# Side-chain swaps in a nanobody against the head closure protein

The target, the head closure protein: MASRFAEIKAKARRDVHASLSIAARYESYSQDVSADLSIRWHNKLALLGDMDNGGYASVIEGVERIIFMRSELSAKGIELNEGDNIIVTAPGFENAHLILSTREPIVGPVEVVWQVTRAN

The starting binder, a 124-residue nanobody (VHH): QVQLVESGGGLVQPGGSLRLSCAASGFPFKFYAMNWVRQPPGKGLEWVSAISGSGRRTYYADSVEGRFTIIRDNDKKMVYLQMTSLKTEDTAVYYCARVENWNPRNPDSISDPEGQGTQVTVSS

Backbone model:
Amino acid sequence: MASRFAEIKAKARRDVHASLSIAARYESYSQDVSADLSIRWHNKLALLGDMDNGGYASVIEGVERIIFMRSELSAKGIELNEGDNIIVTAPGFENAHLILSTREPIVGPVEVVWQVTRAN
Amino acid sequence: QVQLVESGGGLVQPGGSLRLSCAASGFPFKFYAMNWVRQPPGKGLEWVSAISGSGRRTYYADSVEGRFTIIRDNDKKMVYLQMTSLKTEDTAVYYCARVENWNPRNPDSISDPEGQGTQVTVSS
């Protein structure tokens, strides 16, 4: 049976996102698509899971990440690609401009995680 | 503070021309597709035109295609609507608007107005 743990983890991830996400603008030049998204922006690997915590054990200090909700991407018809733009439009972030660099391996059904670089 | 300020409307005879302007501020303009929508007297909002964030793709309602041209200038944070061969049915308040979720397959989504609009009146 899959998976009361998977359901509990999924709800926990959605709840974290509802509480901590910030507004951003997504833009894909190659697809000519843009949309407002709710994202979480992390720059510390201590927040990553591993296989013992449901994920890959890859630790890269100083690498910044954006966490997206898969459901929002599906609902808006968004397919994230390397090179796509994320502008952090939430107050206080001064429209920080991030570029998607590497999709991290999938560790669950709820979230998509990409490493990013600063465009500025 | 997001602001969109429309201007350039006026009274014009049928067959005439006008150029509407939309000055944008308070958001990362070049990453937003933009619409023109209009509200004819006593009616609801009607989609007129859209332009992608890059400006590479433009779209028009059937009723205005061939007569209206949407243009953007990302450096000046401006959107324009060049209108020619105006008809009395073009009489409306015109608004520019940001497109929240834009995809070239559905360019004709009506966006909510964010500014005061500019009145275009086509009358002999």
């Amino acid at each position: 049976m899959a998976s009361r743990f998977a359901e509990i983890k999924a709800k926990a991830r959605r709840d974290v996102h509802a509480s901590l996400s910030i507004a951003a603008r997504y833009e894909s030049y190659s697809q000519d698509v843009s949309a407002d998204l709710s994202i979480r922006w992390h720059n510390k690997l201590a927040l990553l899971g591993d296989m013992d915590n449901g994920g890959y054990a890859s630790v890269i200090e100083g690498v910044e990440r954006i966490i997206f909700m898969r459901s929002e991407l599906s609902a808006k018809g968004i397919e994230l690609n390397e090179g796509d733009n994320i502008i952090v439009t939430a107050p206080g972030f001064e429209n920080a401009h991030l570029i998607l660099s590497t999709r991290e391996p999938i560790v669950g059904p709820v979230e998509v995680v990409w490493q990013v670089t600063r465009a500025n | 503070q997001v602001q969109l300020v429309e201007s350039g409307g006026g009274l014009v005879q049928p067959g005439g021309s006008l150029r509407l302007s939309c000055a944008a501020s308070g958001f990362p303009f070049k990453f937003y597709a933009m619409n023109w929508v209009r509200q004819p007297p006593g009616k609801g909002l009607e989609w007129v035109s859209a332009i992608s964030g890059s400006g590479r793709r433009t779209y028009y309602a059937d009723s205005v295609e061939g007569r209206f041209t949407i243009i953007r200038d990302n450096d000046k944070k401006m959107v324009y609507l060049q209108m020619t061969s105006l008809k009395t049915e073009d009489t409306a308040v015109y608004y520019c608007a940001r497109v929240e979720n834009w995809n070239p397959r559905n360019p004709d989504s009506i966006s909510d107005p964010e500014g005061q609009g500019t009145q275009v009146t086509v009358s002999s």

Numbering runs sequentially along each chain and follows no antibody scheme. All structures and binding effects here came from computation, not measurement.

## The site

The nanobody lay against a surface made mostly of strands. In its third binding loop (CDR3), Glu100 and Trp102 paired backbone to backbone with target Asp36 and Ser34, while Asn101 rested against target Lys76. In CDR1, Pro28 and Phe31 covered a patch around target Ile87. CDR2 faced target Tyr29 and Asp32.

Each mutant was built from and compared with the current lead, the best design up to that point.

## p.Ser52Arg

With p.Ser52Arg in CDR2, predicted binding dropped. The serine had only grazed target Asp32, and the mutant could not be placed reliably on the target. Arginine might seem a natural partner for aspartate, but its long side chain probably lacked room. The starting design remained the lead.

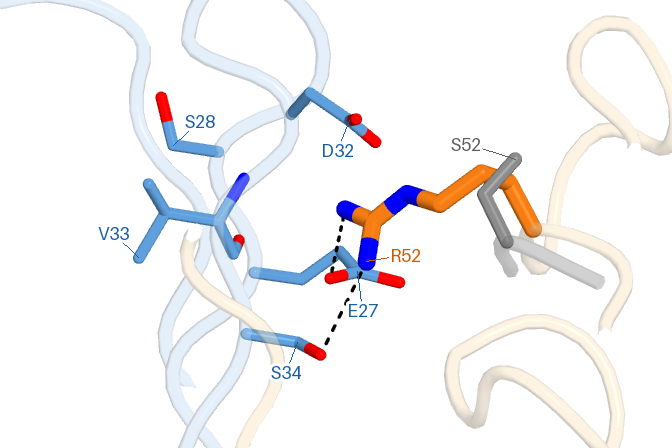
The p.Ser52Arg swap, with the old side chain gray, the new one orange, and target residues including Glu27, Asp32 and Ser34 blue. Each close-up shows one of several predicted models, with close polar atoms joined by dashes; some don't hold up in repeat predictions, and the text doesn't count them.

## p.Arg57Ser

The CDR2 swap p.Arg57Ser favored binding in the model. Arginine had leaned on target Asp32 and formed a salt bridge with it, whereas serine offered a hydrogen bond. Binder Arg56 also adjusted, trading its own salt bridge with Asp32 for packing and gaining a hydrogen bond to target Tyr29. A short polar residue may have relieved crowding between neighboring arginines. This mutant became the lead.

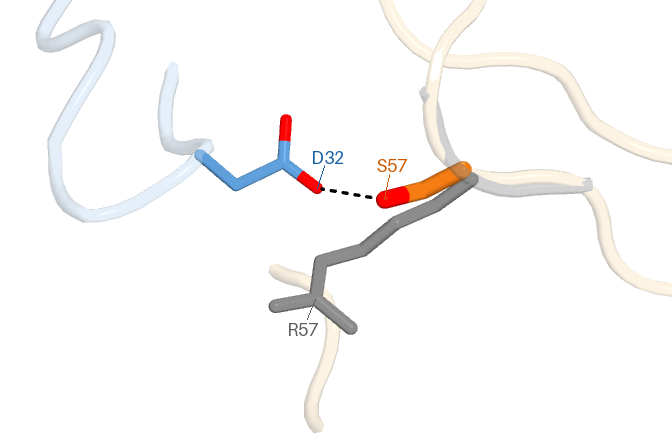
The p.Arg57Ser swap beside target Asp32.

## p.Asn101Leu

In silico, p.Asn101Leu in CDR3 raised the expected affinity. Both residues lay against target Lys76, but leucine plausibly suited the hydrocarbon stretch of that lysine better. Next door, binder Trp102 gained a hydrogen bond to target Asp32 and contact with Ser34, suggesting a better-seated loop. The swap was carried forward.

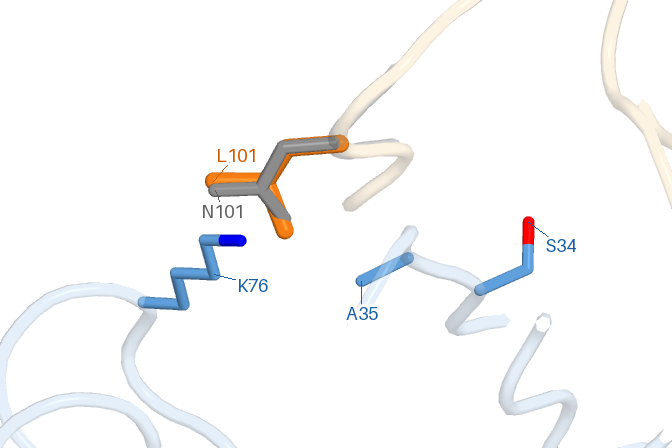
The p.Asn101Leu swap with target Ser34, Ala35 and Lys76.

## p.Trp102Phe

When p.Trp102Phe was tried, modelled binding fell sharply. Tryptophan had stretched across target Asp32, Val33 and Ser34, hydrogen bonding to Asp32 and pairing with the Ser34 backbone. The mutant had no dependable bound arrangement. Phenylalanine is smaller and lacks the indole NH donor, and either difference could have mattered in this background. The current lead kept its tryptophan.

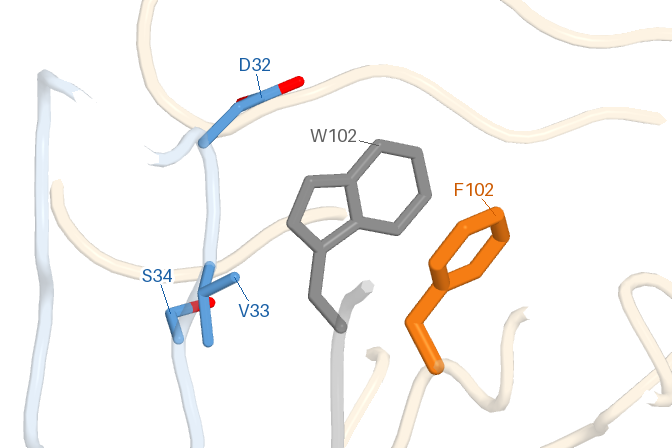
The p.Trp102Phe mutant laid onto the earlier design's pose, with target Asp32, Val33 and Ser34.

## p.Gly53Ala, p.Trp102Phe and p.Asp108Ala

Together, p.Gly53Ala, p.Trp102Phe and p.Asp108Ala favored predicted binding. In CDR2, Ala53 brushed target Glu27, Asp32 and Ser34, where glycine had made no lasting contact. Phe102 kept only the backbone pairing with Ser34, and position 108 had no steady partner on the target before or after.

Elsewhere, binder Ser52 and Ser54 gained hydrogen bonds to target Asp32, and binder Asn103 settled against target Val33. Binder Tyr32 lost its hydrogen bond to target Asp36, and Arg56 lost the one it had gained to target Tyr29.

All three swaps entered the lead. A swap that was harmful alone had thus been accommodated in company, perhaps because CDR2 took over more of the bonding to Asp32, though no single swap could be credited.

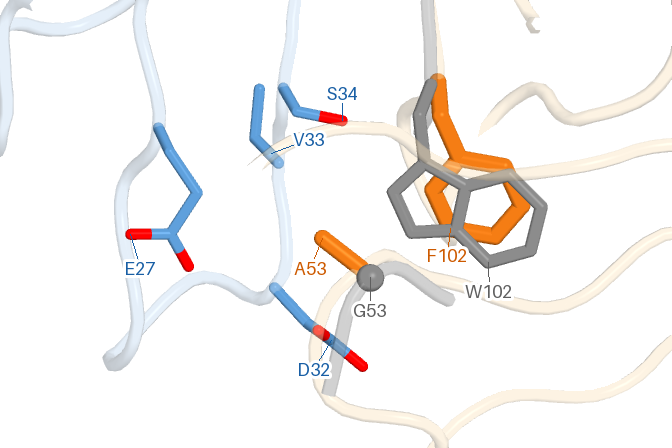
The p.Trp102Phe and p.Gly53Ala swaps with target Glu27, Asp32, Val33 and Ser34.

## p.Ala53Arg

The computed affinity was far lower with p.Ala53Arg. Alanine had sat just within reach of target Glu27, Asp32 and Ser34, and with arginine no convincing complex emerged. Despite the acidic neighbors, the space was probably too tight. Ala53 stayed.

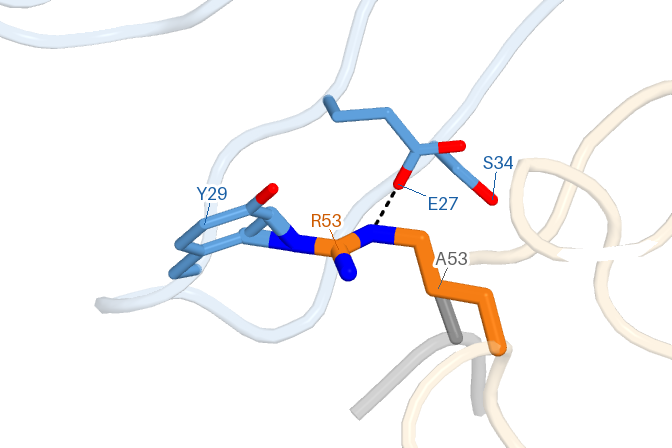
The p.Ala53Arg swap with target Glu27, Tyr29 and Ser34.

## p.Arg56Leu, p.Ser57Gly and p.Leu101Ile

With p.Arg56Leu, p.Ser57Gly and p.Leu101Ile, binding held about steady, per the model. Leu56 still touched target Tyr29 but gave up arginine's hydrogen bond to that backbone, along with the salt bridge to target Asp32 that had returned in the current lead. Gly57 held Asp32 through its backbone alone. Ile101 reached target Ala35 as well as Lys76, and binder Glu100 no longer sat close to the like charge of target Asp36. Gains and losses may have cancelled, and the lead was unchanged.

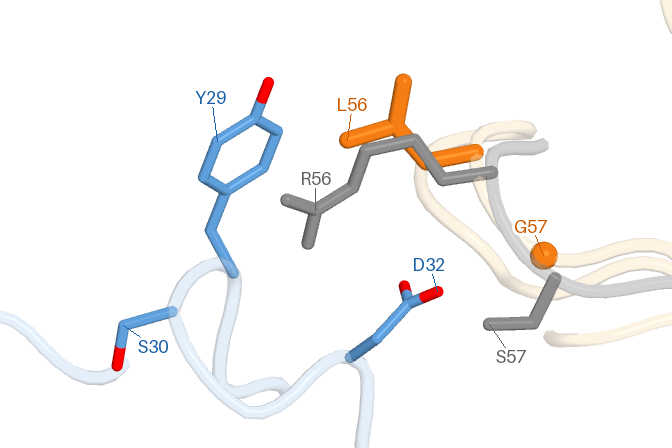
The p.Arg56Leu and p.Ser57Gly swaps with target Tyr29, Ser30 and Asp32.

## p.Glu100Thr

The CDR3 swap p.Glu100Thr strongly disfavored modelled binding. Glutamate had packed against target Asp36 despite their shared charge, while its backbone bonded to target Arg25 and Asp36. Threonine removed the charge, yet left the binder's placement uncertain. Its branching near the backbone may have disturbed the loop, or the longer side chain's packing may have been missed. Glu100 was retained.

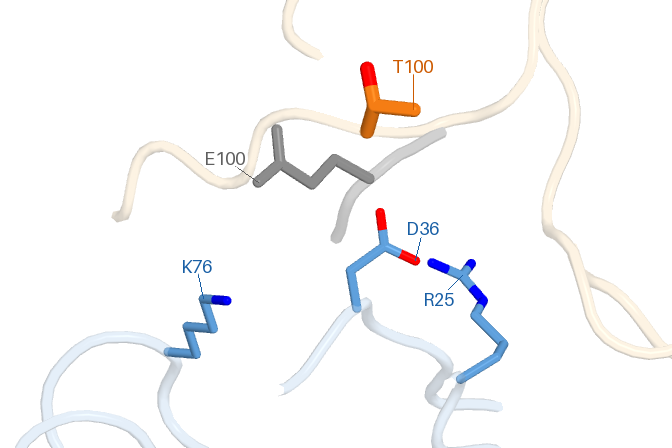
The p.Glu100Thr mutant laid onto the earlier design's pose, with target Arg25, Asp36 and Lys76.

## p.Leu101Arg

In silico, p.Leu101Arg greatly lowered the expected affinity. Arginine preserved leucine's contact with target Lys76, reached Ala35 and hydrogen bonded to the Ala75 backbone, while binder Asn103 lost its contact with target Val33. These contacts alone did not explain so large a drop, although a positive charge beside Lys76 may have been costly. Leu101 stayed.

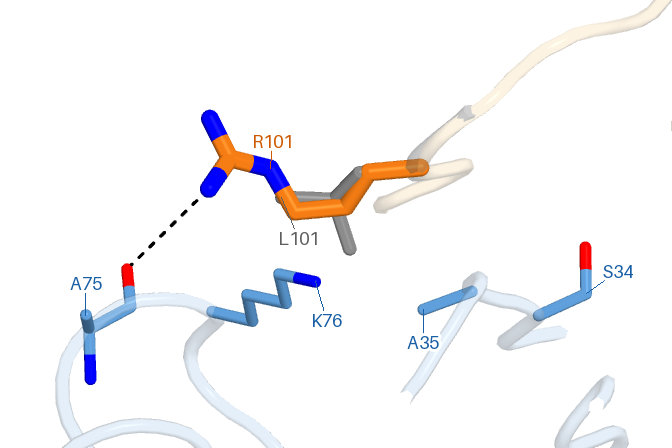
The p.Leu101Arg swap with target Ser34, Ala35, Ala75 and Lys76.

## p.Tyr32Arg, p.Ser54Phe and p.Arg56Tyr

When p.Tyr32Arg, p.Ser54Phe and p.Arg56Tyr were combined, predicted binding dropped steeply. In the current lead, Tyr32 of CDR1 rested on target Arg25, while Ser54 and Arg56 each engaged target Tyr29 and Asp32. The mutant gave no trustworthy complex and was set aside. Repulsion from Arg25 and aromatic bulk near Asp32 were both plausible causes, but could not be separated.

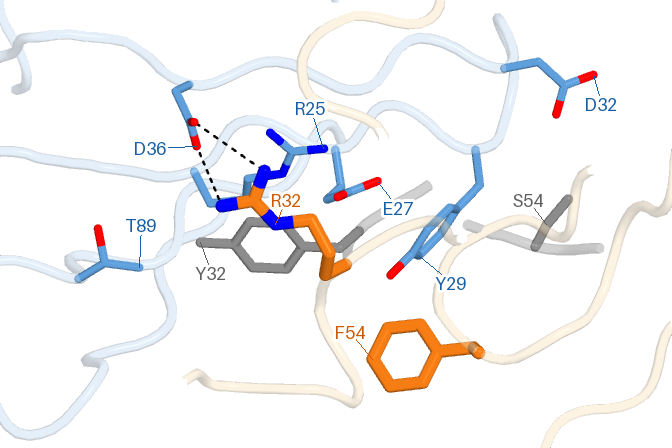
The p.Tyr32Arg and p.Ser54Phe swaps with target residues including Arg25, Tyr29, Asp32 and Asp36.

## p.Ser57Asn

The swap p.Ser57Asn had a roughly neutral influence on computed binding. Asparagine kept a side-chain hydrogen bond to target Asp32 but lost the one made by serine's backbone. Either compact polar residue apparently served here, and the lead kept serine.

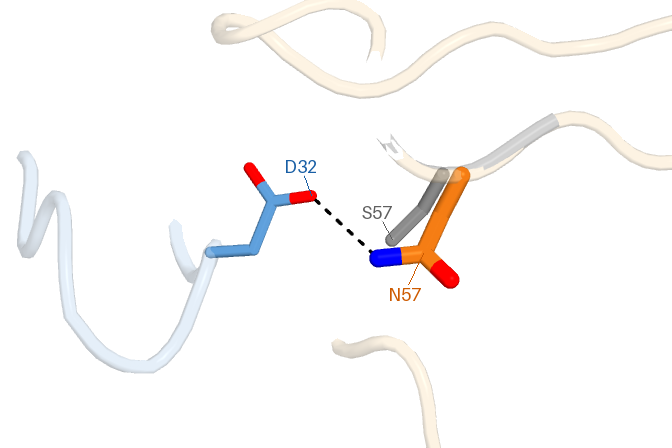
The p.Ser57Asn swap beside target Asp32.

## p.Phe31Tyr, p.Ala33Gln and p.Glu100Tyr

The expected affinity was much lower with p.Phe31Tyr, p.Ala33Gln and p.Glu100Tyr. Phe31 had nestled among target Glu27, Asn85, Ile87 and His97, Ala33 had skimmed target Arg25 and Ser34, and Glu100 had paired with target Asp36. Every swap added bulk, so crowding was possible, but without a reliable bound structure none could be singled out. None was kept.

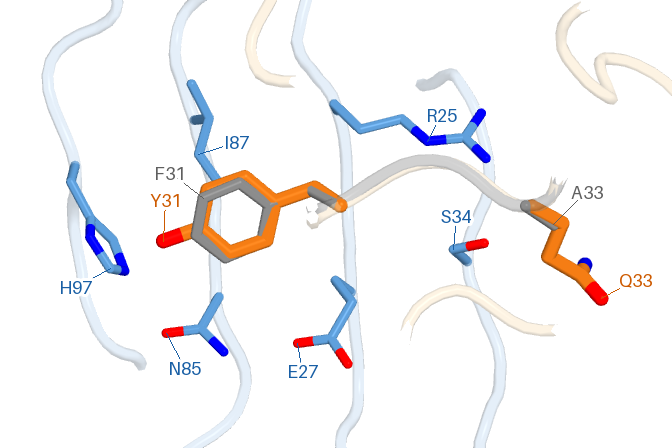
The p.Phe31Tyr and p.Ala33Gln swaps laid onto the earlier design's pose, with target Arg25, Glu27, Ser34, Asn85, Ile87 and His97.

## p.Phe31Gln

With p.Phe31Gln in CDR1, binding fell heavily, per the model. Phenylalanine had covered the target patch around Ile87 and His97 while its backbone bonded to target Arg25. The mutant found no well-defined position, probably because a flexible, polar amide could not replace a broad hydrophobic ring. Phe31 remained.

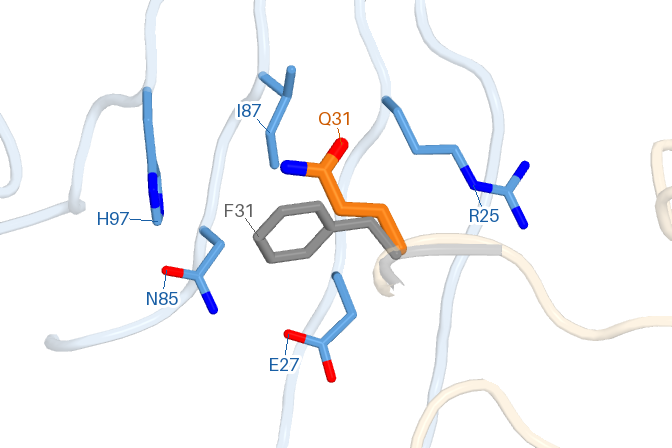
The p.Phe31Gln mutant laid onto the earlier design's pose, with target Arg25, Glu27, Asn85, Ile87 and His97.

## p.Arg56Lys, p.Val99Lys and p.Phe102Met

The combination of p.Arg56Lys, p.Val99Lys and p.Phe102Met strongly disfavored predicted binding. Lys56 only grazed target Tyr29 and Asp32, preserving arginine's charge without its bonds. Lys99 and Met102 maintained the backbone bonds to target Arg25 and Ser34, respectively. Binder Leu101 gained contact with target Ala35, while Asn103 parted from target Val33. The looser CDR2 contact may have contributed, but its effect was not isolated. The current lead stood.

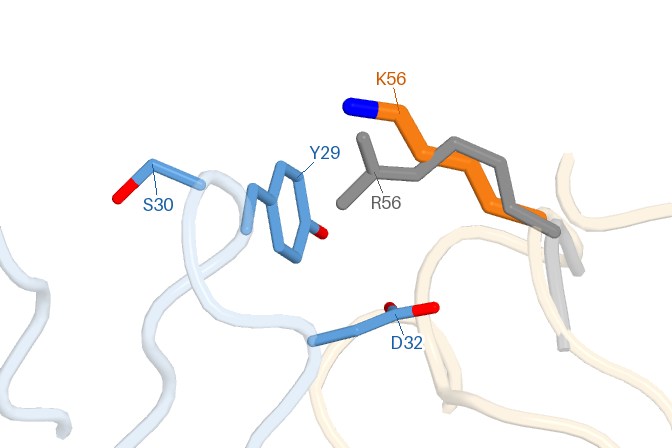
The p.Arg56Lys swap with target Tyr29, Ser30 and Asp32.

## p.Ser54Thr

In silico, p.Ser54Thr left the expected affinity about the same. Threonine, which also carries a hydroxyl, reproduced serine's packing against target Tyr29 and its hydrogen bond to Asp32. Binder Arg56 lost its salt bridge with that aspartate at no evident net cost. The lead kept serine.

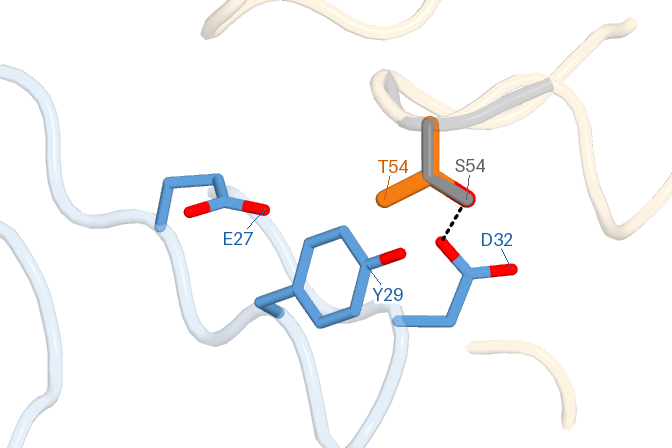
The p.Ser54Thr swap with target Glu27, Tyr29 and Asp32.

## p.Val99Glu

When p.Val99Glu was tried in CDR3, modelled binding dropped sharply, and the complex was poorly defined. Valine had contacted target Arg25 only through its backbone, so the contacts did not account for the loss. Its side chain may have helped support the loop's shape. Val99 was retained.

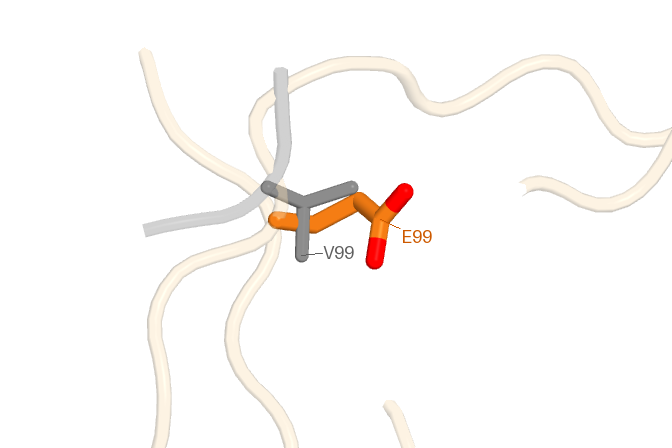
The p.Val99Glu swap, with no target residue close enough to be drawn.

## p.Ser52Lys, p.Ser54Lys and p.Leu101Glu

Together, p.Ser52Lys, p.Ser54Lys and p.Leu101Glu heavily disfavored computed binding. The serines had hydrogen bonded to target Asp32, and leucine had lain against target Lys76. Each new charge was opposite to that of its target neighbor, yet no credible binding mode resulted. Fit may have mattered more than charge pairing, though the individual effects were unknown. The swaps were discarded.

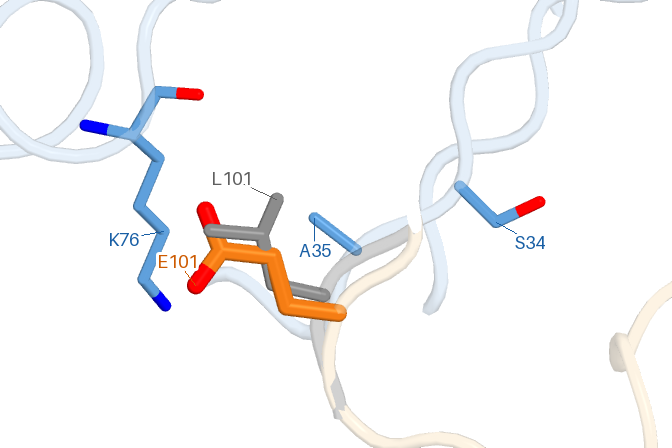
The p.Leu101Glu swap with target Ser34, Ala35 and Lys76.

## p.Asn103Ser

The predicted affinity hardly changed with p.Asn103Ser in CDR3. Asparagine had rested on target Val33, whereas the shorter serine made only glancing contact with Asp32 and Val33. That packing seemed to contribute little, and the lead was unchanged.

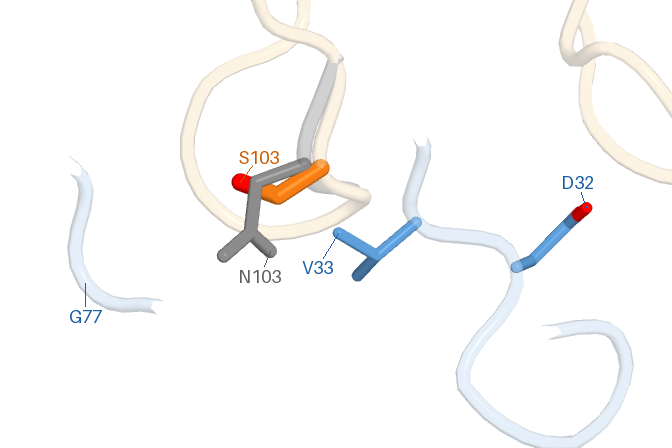
The p.Asn103Ser swap with target Asp32, Val33 and Gly77.

## The final design

The best design carried p.Gly53Ala, p.Arg57Ser, p.Asn101Leu, p.Trp102Phe and p.Asp108Ala. Its predicted binding was far better than that of the starting nanobody, and its interface was modelled with confidence.

Its sequence: QVQLVESGGGLVQPGGSLRLSCAASGFPFKFYAMNWVRQPPGKGLEWVSAISASGRSTYYADSVEGRFTIIRDNDKKMVYLQMTSLKTEDTAVYYCARVELFNPRNPASISDPEGQGTQVTVSS

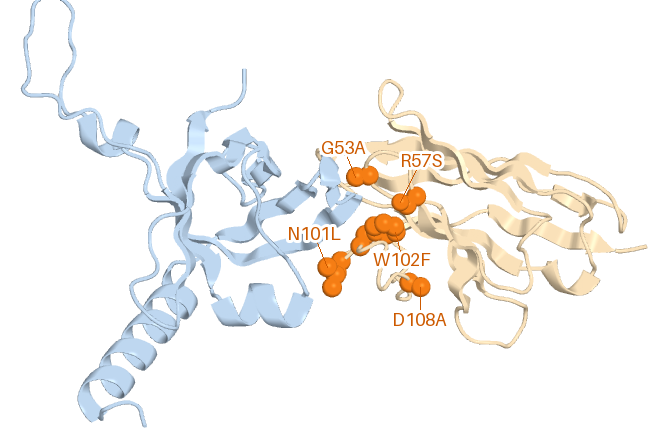
The whole final complex, with the target pale blue, the binder pale orange, and side chains that differ from the start as orange spheres.

## What this target wants from a binder

Around target Asp32, the predictions favored compact hydrogen-bonding side chains: serine at binder position 52, serine or threonine at 54, and serine or asparagine at 57, with a small residue at 53. Binder Arg56 linked target Tyr29 and Asp32, although leucine was tolerated there in one combination. In CDR1, they favored phenylalanine at 31 on the target's Ile87 patch, flanked by binder Pro28 and Tyr32.

In CDR3, binder positions 99, 100 and 102 supplied backbone bonds to target Arg25, Asp36 and Ser34. The predictions favored keeping Val99 and Glu100 and placing an aliphatic side chain at 101 against target Lys76. Position 102 depended on context, with phenylalanine succeeding tryptophan only alongside Ala53 and Ala108.

The predictions argued against arginine at binder positions 52, 53, 57 and 101, glutamine at 31, glutamate at 99 and threonine at 100. Overall, they favored small, well-fitted polar groups around the target's Asp32 over additional long side chains of opposite charge.